Interviewer: The target is a bacterial HEPN domain-containing protein, with this sequence: MKTKSEHISFWVEQSIDDWKAVHTLFNGKNYLQSLFFAHLVVEKLCKSVWIKYNTENVPPRTHNLVFLLSSTPIKLAEEKSEFLLTLNRFQLEGRYPDYLTKIQNICTEEFASSIINSTNELRIWLLENLQ

The starting binder is a nanobody, numbered sequentially along its chain: DVQLVESGGGLVQPGGSLRLSCAASGFTSRNVILGWFRQAPGKEREFIGAIFLLLDTTYYAVSEKGRFTISRDNSKNTLYLQMNSLRPEDTAVYYCAAIFLGPEDSPDGLNEYWGQGTLVTVSS

Predicted complex (target, then binder):
Amino acid sequence: MKTKSEHISFWVEQSIDDWKAVHTLFNGKNYLQSLFFAHLVVEKLCKSVWIKYNTENVPPRTHNLVFLLSSTPIKLAEEKSEFLLTLNRFQLEGRYPDYLTKIQNICTEEFASSIINSTNELRIWLLENLQ
Amino acid sequence: DVQLVESGGGLVQPGGSLRLSCAASGFTSRNVILGWFRQAPGKEREFIGAIFLLLDTTYYAVSEKGRFTISRDNSKNTLYLQMNSLRPEDTAVYYCAAIFLGPEDSPDGLNEYWGQGTLVTVSS
């Protein structure tokens, strides 16, 4: 049976793999897909933080990042809250093709880079809250 | 509910300048890209540039050569396009658009809204 620490480490390690995918996809000019993985990185870290502050070791099955953190004592500044909502929009599963085509057309290198940079700041902040 | 109203188009001589405005209203979400597009006769609509409101990030189409500047009045929902050193090839209908990142960000669930456009004619 896994300990609480082993459950937390599982999600953190999965987020590290996804963070590598963010950069691989960005370098390959697959910007929208890179942002999908940026969302996954933060989701997995939010689940890690959820496990740290809750009795259960199985986090809620949700993509709602603000909800995950609301179940913890972590103080969430409004700017971080708003950015979590932005990242949620890159949960691409279930989006219709016309939406994906339109958002892909505006998802330039500069746009993706700005999202990835803000994602890294949030990722570091979440990792600090795990220590 | 979402409204985008462009203004400032008109006739201008080659080498001239023009400033377009887009009054945007009917939404409160910052998960939106406010952008400028243009469509010349017989051509497809072309992206010029945009501002992503949440991060206040301005960016331009790869083809943009620095003659056009996008800005926003922070106290108003007004998007500007400053066009300098205009050429006859810049003759087009210029459109403002609001592109929400998801339907959740839009007041009525549509992902994008377009203004009616403003005509810019660059001619002697």

How does it sit?

Designer: CDR1 and CDR2 cover a helical surface, with binder I33, F52, L54 and L55 against a hydrophobic patch that includes target F83, I106, F111 and I115. CDR3 forms salt bridges with target R89, R95 and K102. All structures and outcomes here are computed, so the rankings reflect predictions and not measured affinities.

Interviewer: The first step pairs the binder mutations F52M and N111Y. What happens?

Designer: Binder F52 rests against target T86, F111 and I115, while binder N111 grazes target Y99. Predicted affinity falls, and no reliable pose emerges. Losing the aromatic ring may loosen the packing, but either mutation could be responsible.

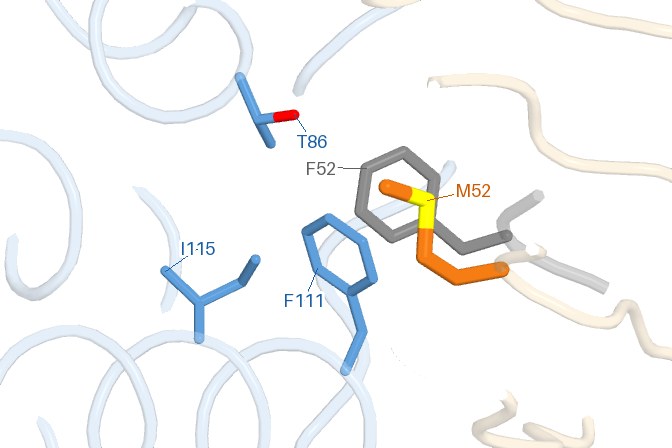
F52M is shown near target T86, F111 and I115, with the old side chain gray, the new one orange and target residues blue. In every panel, a dashed line is a polar contact in that particular model; only those that persist from model to model count as bonds in the text.

Interviewer: What about G102H, in CDR3?

Designer: The glycine only brushes target R89 and Y99. The variant scores below the starting design, which remains the template, the design each step builds on. Its placement is uncertain, but the loop may need glycine's small size or backbone freedom.

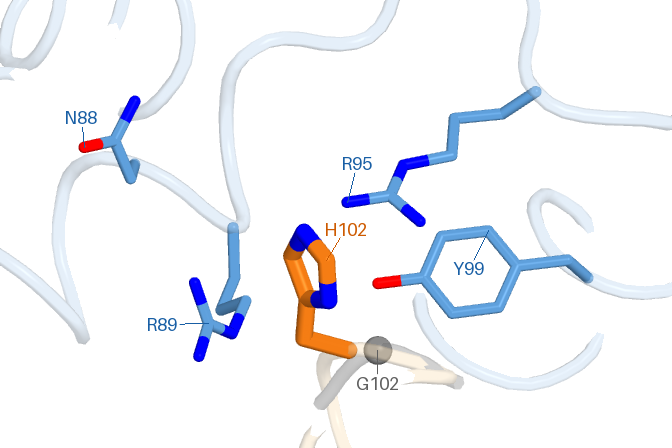
G102H is overlaid on the earlier pose, near target N88, R89, R95 and Y99.

Interviewer: And F52R?

Designer: This replaces the ring lying against target T86, F111 and I115. Predicted affinity falls sharply, leaving no dependable pose. A charged side chain is probably costly to bury in such a nonpolar spot.

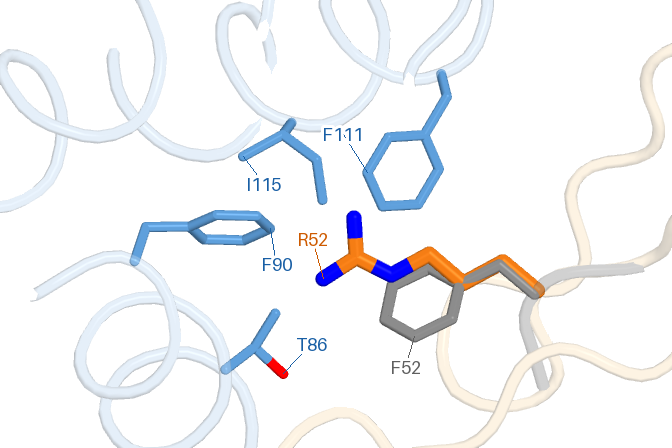
F52R is overlaid on the earlier pose, near target T86, F90, F111 and I115.

Interviewer: How does N31Y fare in CDR1?

Designer: The asparagine touches target T86 and hydrogen-bonds to it. Tyrosine is far inferior by the score, and its contacts cannot be assigned. The large ring may be unable to fit where a short amide makes that bond.

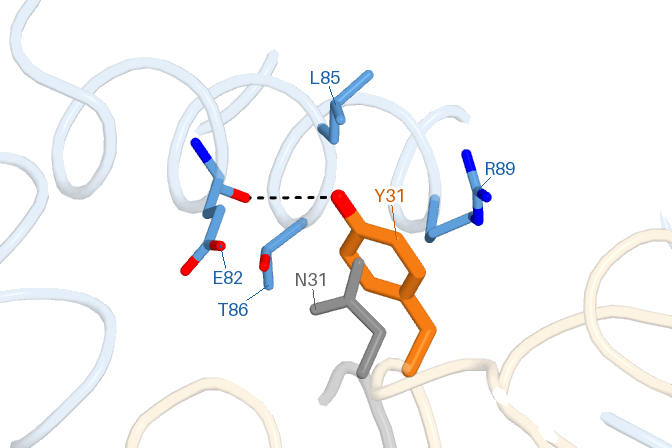
N31Y is shown with target E82, L85, T86 and R89.

Interviewer: What comes of F52S with E112D?

Designer: Binder F52 covers the patch around target F111, and binder E112 forms a salt bridge with target K102. The pair scores far below the template and has no trustworthy pose. Serine could leave a hole in the hydrophobic contact, though this step cannot separate the two mutations.

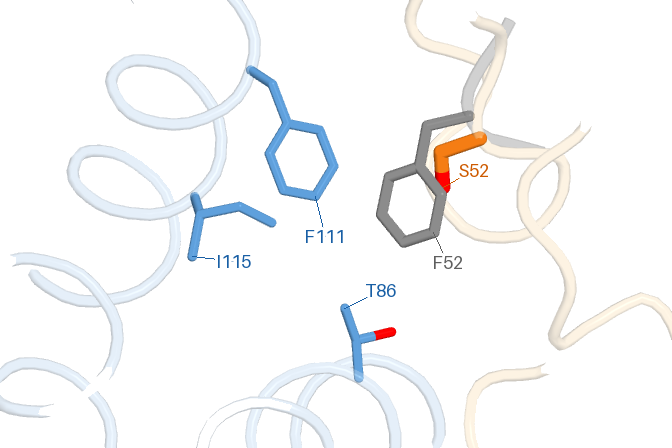
F52S is shown with target T86, F111 and I115.

Interviewer: And I33L with E104V?

Designer: Binder I33 nestles against target I106 and F111. Binder E104 lies along target R89 and pairs with target R95. Predicted affinity falls steeply, and the arrangement is unresolved. Leucine branches differently and valine has no charge, so poorer fit, a lost salt bridge or both could explain it.

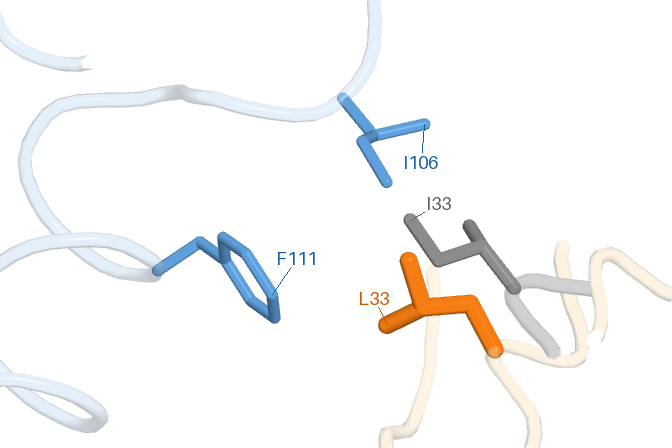
I33L is shown with target I106 and F111.

Interviewer: What do T57I and Y59T do together in CDR2?

Designer: Binder T57 touches target S114, while binder Y59 spreads across target T108, E110 and F111. The variant is far inferior by the score and cannot be placed with confidence. Threonine probably cannot cover what the tyrosine ring does, but neither mutation is isolated here.

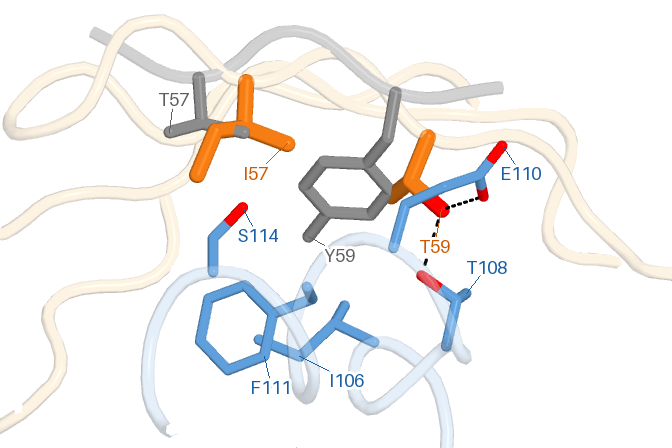
Y59T and T57I are shown with target I106, T108, E110, F111 and S114.

Interviewer: What about T57Y with P103S?

Designer: Binder T57 again starts against target S114, and binder P103 just reaches target R95. Predicted affinity rises sharply, and this becomes the template.

The pose shifts, with binder Y57 lying on target E110 and S114 and binder S103 brushing target R89. Binder N31 gains hydrogen bonds to the side chain and backbone of target E82, and binder L101 takes over its packing against target T86. Binder L55 and E104 lose their packing against target F83 and R89, respectively. The ring's wider reach or a loop freed from proline might allow this reseating.

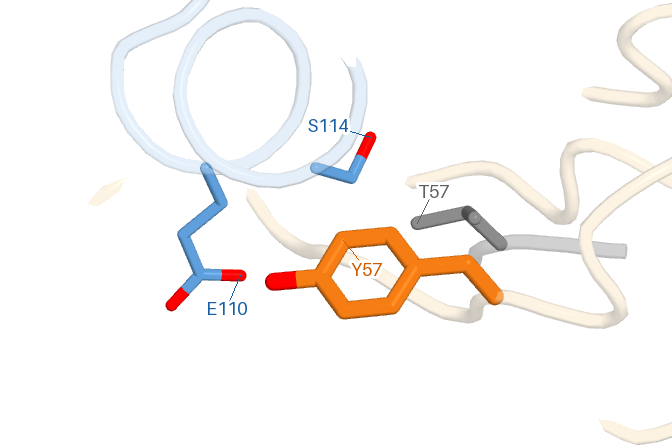
T57Y is shown with target E110 and S114.

Interviewer: On that template, what follows from L54H and G102F?

Designer: Binder L54 leans on target E82 and F83, and binder G102 now skims target E82 and L85. The pair scores far below the template. In a shifted pose, the histidine hydrogen-bonds to target T86 and the E82 backbone, while the phenylalanine meets target R89, F90 and L92. Binder N31, however, loses its hydrogen bonds to target E82 and T86, so the new contacts may displace more useful ones.

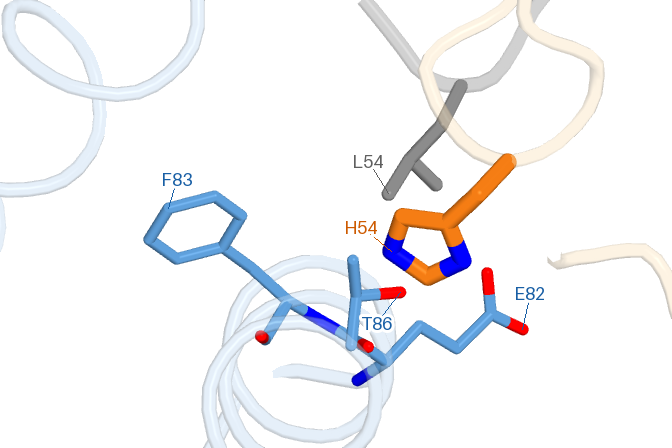
L54H is shown with target E82, F83 and T86.

Interviewer: How does F52W compare?

Designer: The phenylalanine still sits among target T86, F111 and I115. With tryptophan, predicted affinity falls a long way and no clear pose remains. Aromatic character alone seems insufficient, perhaps because the larger ring does not fit.

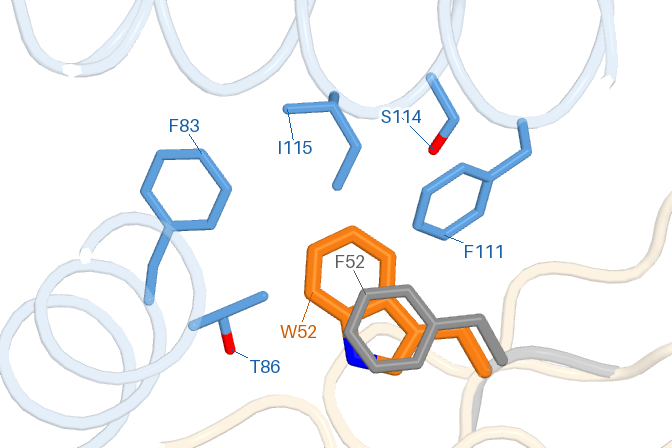
F52W is shown with target F83, T86, F111, S114 and I115.

Interviewer: And E112D by itself?

Designer: The glutamate lies against target K102 and forms a salt bridge with it. Aspartate is superior by the score and joins the template. It keeps both interactions, while binder Y59 gains a hydrogen bond to the backbone of target I106, and binder E104 replaces D105 in pairing with target R89. The shorter acid may let the binder settle more favorably. This also points to F52S as the likelier problem in the earlier pair.

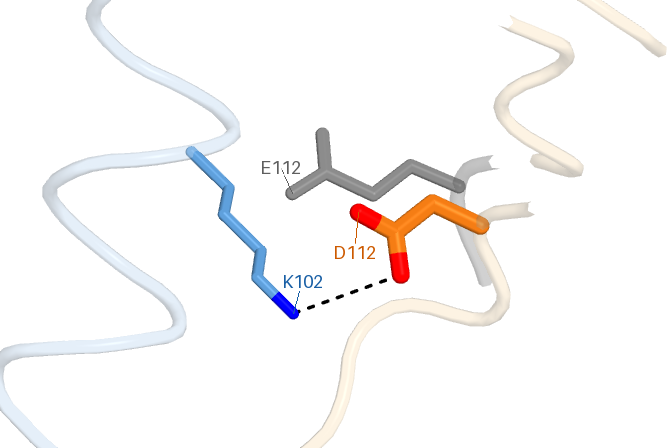
E112D is shown with target K102.

Interviewer: What does S103P do?

Designer: The serine has only a glancing contact with target R89. Restoring proline scores far below the template. Proline brushes target R95, and some starting contacts return, including binder R30's salt bridge with target E82. But binder N31 loses its hydrogen bonds to that glutamate, and binder L101 leaves target T86. Position 103 thus appears to act through loop shape, with effects reaching CDR1.

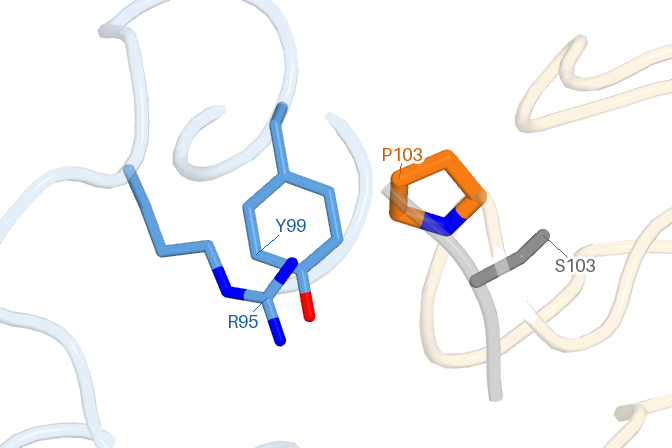
S103P is shown near target R95 and Y99, with the old binder overlaid on the new pose.

Interviewer: How about Y57I?

Designer: The tyrosine contacts target E110 and S114 and hydrogen-bonds to the E110 backbone. Predicted affinity rises, so isoleucine is carried forward. It sits against target F111 and S114, plausibly extending the hydrophobic contact.

CDR3 adjusts too. Binder D105 takes over the salt bridges to target R89 and R95 from binder E104, and binder P107 gains a backbone-to-backbone hydrogen bond with target Y96. Y59T now looks the likelier liability in its earlier pairing with T57I, although the template differs.

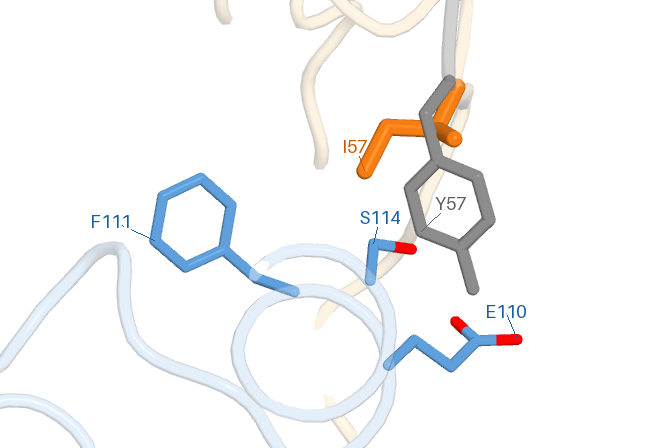
Y57I is shown with target E110, F111 and S114.

Interviewer: What happens with G102V and P107G?

Designer: Binder G102 lightly touches target E82, L85 and R89, and binder P107 has that bond to target Y96. The pair is inferior by the score. Valine meets target L85, but the new glycine only grazes target R95, and binder L101 loses a backbone hydrogen bond to target R89. Either mutation could disturb the loop's shape.

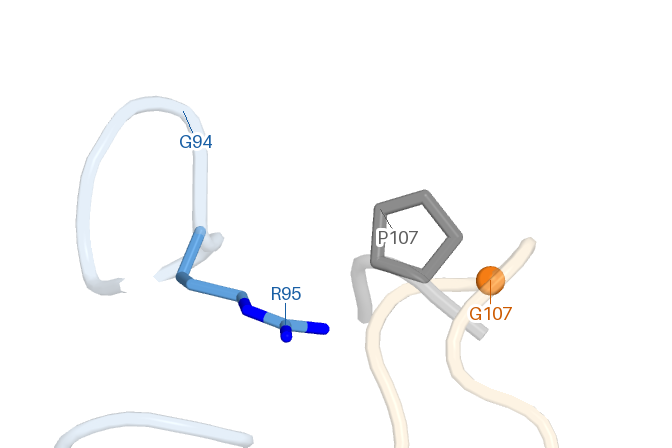
P107G is shown with target G94 and R95.

Interviewer: And P107D alone?

Designer: This again replaces the proline bonded to target Y96. Predicted affinity is essentially unchanged, and the template keeps proline. The aspartate's backbone bonds to target R95 instead, which may be a roughly even trade.

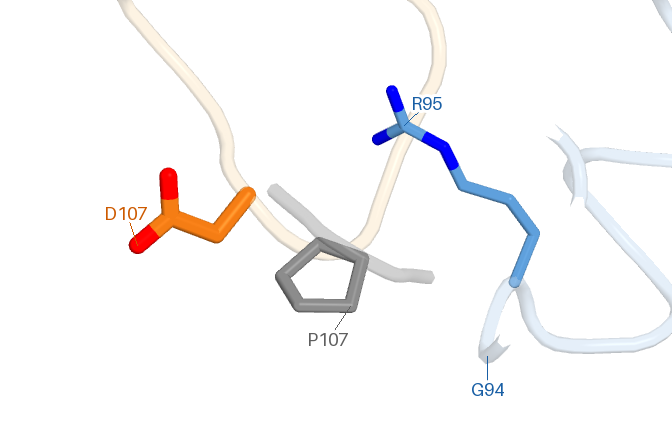
P107D is shown with target G94 and R95.

Interviewer: Where does G102L rank?

Designer: The glycine is just within reach of target E82, L85 and R89. Leucine scores far below it. Its backbone hydrogen-bonds to target R89, but binder L101 and S103 lose their backbone bonds to that arginine, and binder N31 loses a bond to target E82. As with histidine, adding a side chain here probably distorts the loop.

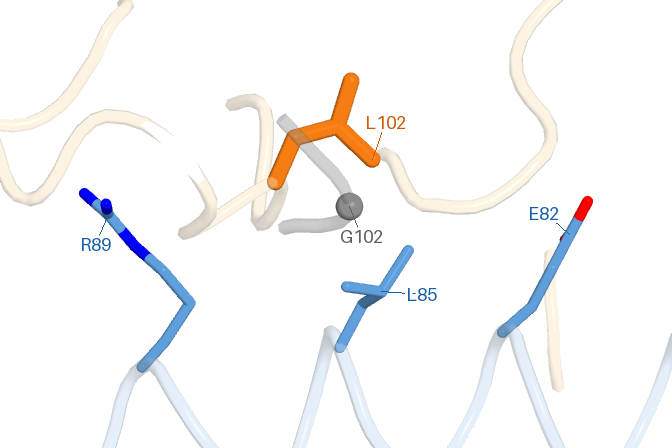
G102L is shown with target E82, L85 and R89.

Interviewer: What about L54K?

Designer: The leucine rests on target E82 and F83. Predicted affinity falls heavily, with no credible pose to inspect. Although lysine could in principle pair with the glutamate, nonpolar packing beside the phenylalanine seems to matter more.

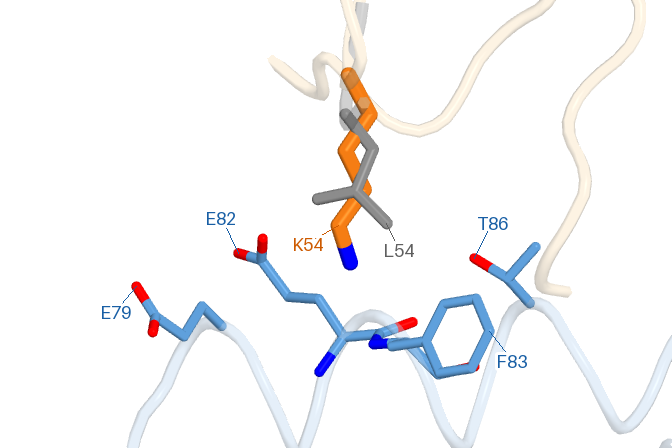
L54K is shown with target E79, E82, F83 and T86.

Interviewer: And Y59W with G109F?

Designer: Binder Y59 covers target T108, E110 and F111 and bonds to the backbone of target I106. Binder G109 skims target Y99. The variant scores below the template.

Tryptophan keeps the packing but bonds to target T108 instead. The phenylalanine's backbone bonds to target R89, and binder E104 gains a bond to target N88. Meanwhile binder F47 leaves target T108, binder L55 leaves target S114, and binder D105 loses its salt bridge with target R89. These losses may outweigh the gains, though neither mutation can be singled out.

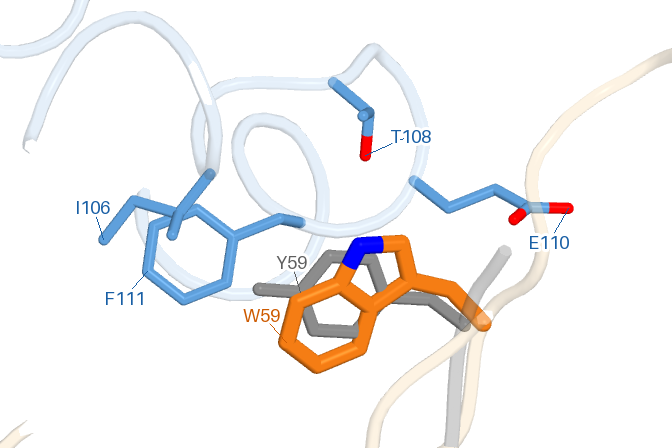
Y59W is shown with target I106, T108, E110 and F111.

Interviewer: Which design ranks highest overall?

Designer: The one carrying T57I, P103S and E112D, whose interface is confidently modelled and whose predicted affinity is far above the start's: DVQLVESGGGLVQPGGSLRLSCAASGFTSRNVILGWFRQAPGKEREFIGAIFLLLDITYYAVSEKGRFTISRDNSKNTLYLQMNSLRPEDTAVYYCAAIFLGSEDSPDGLNDYWGQGTLVTVSS

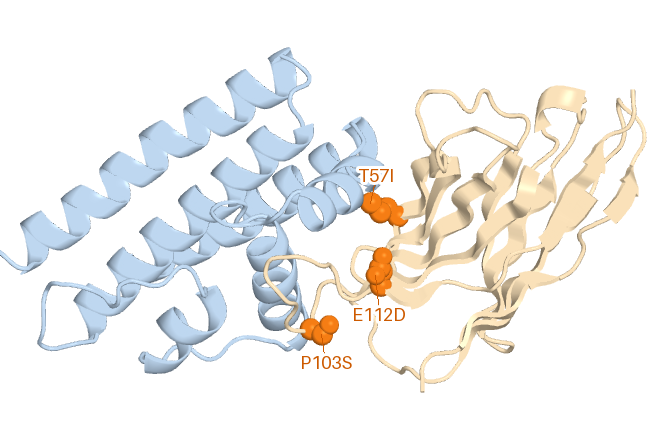
The whole final complex is shown with the target pale blue, the binder pale orange and the side chains that differ from the start as orange spheres.

Interviewer: So what does this target want from a binder?

Designer: The predictions favor closely fitted hydrophobic side chains over target F83, I106 and F111, supplied by binder I33, F52, L54, L55 and I57, with F47 from the framework. Beside them, binder Y59 offers both a ring and a hydrogen bond, and the small amide of binder N31 bonds to target E82 and T86.

In CDR3, they favor short acids facing basic residues, with binder D105 at target R89 and R95 and binder D112 at target K102. Binder L101 adds packing against target T86 and R89, and binder L110 against target Y99, K102 and I103. Binder G102 and S103 appear to let the loop present its backbone to target R89, while binder position 107 accepts proline or aspartate.

They disfavor a positive charge at binder position 52 or 54, a larger ring at 52, tyrosine at 31, bulk at 102 and proline at 103. Even a residue that hardly meets the target can shape the contacts around it, so judge each mutation across the whole modelled interface.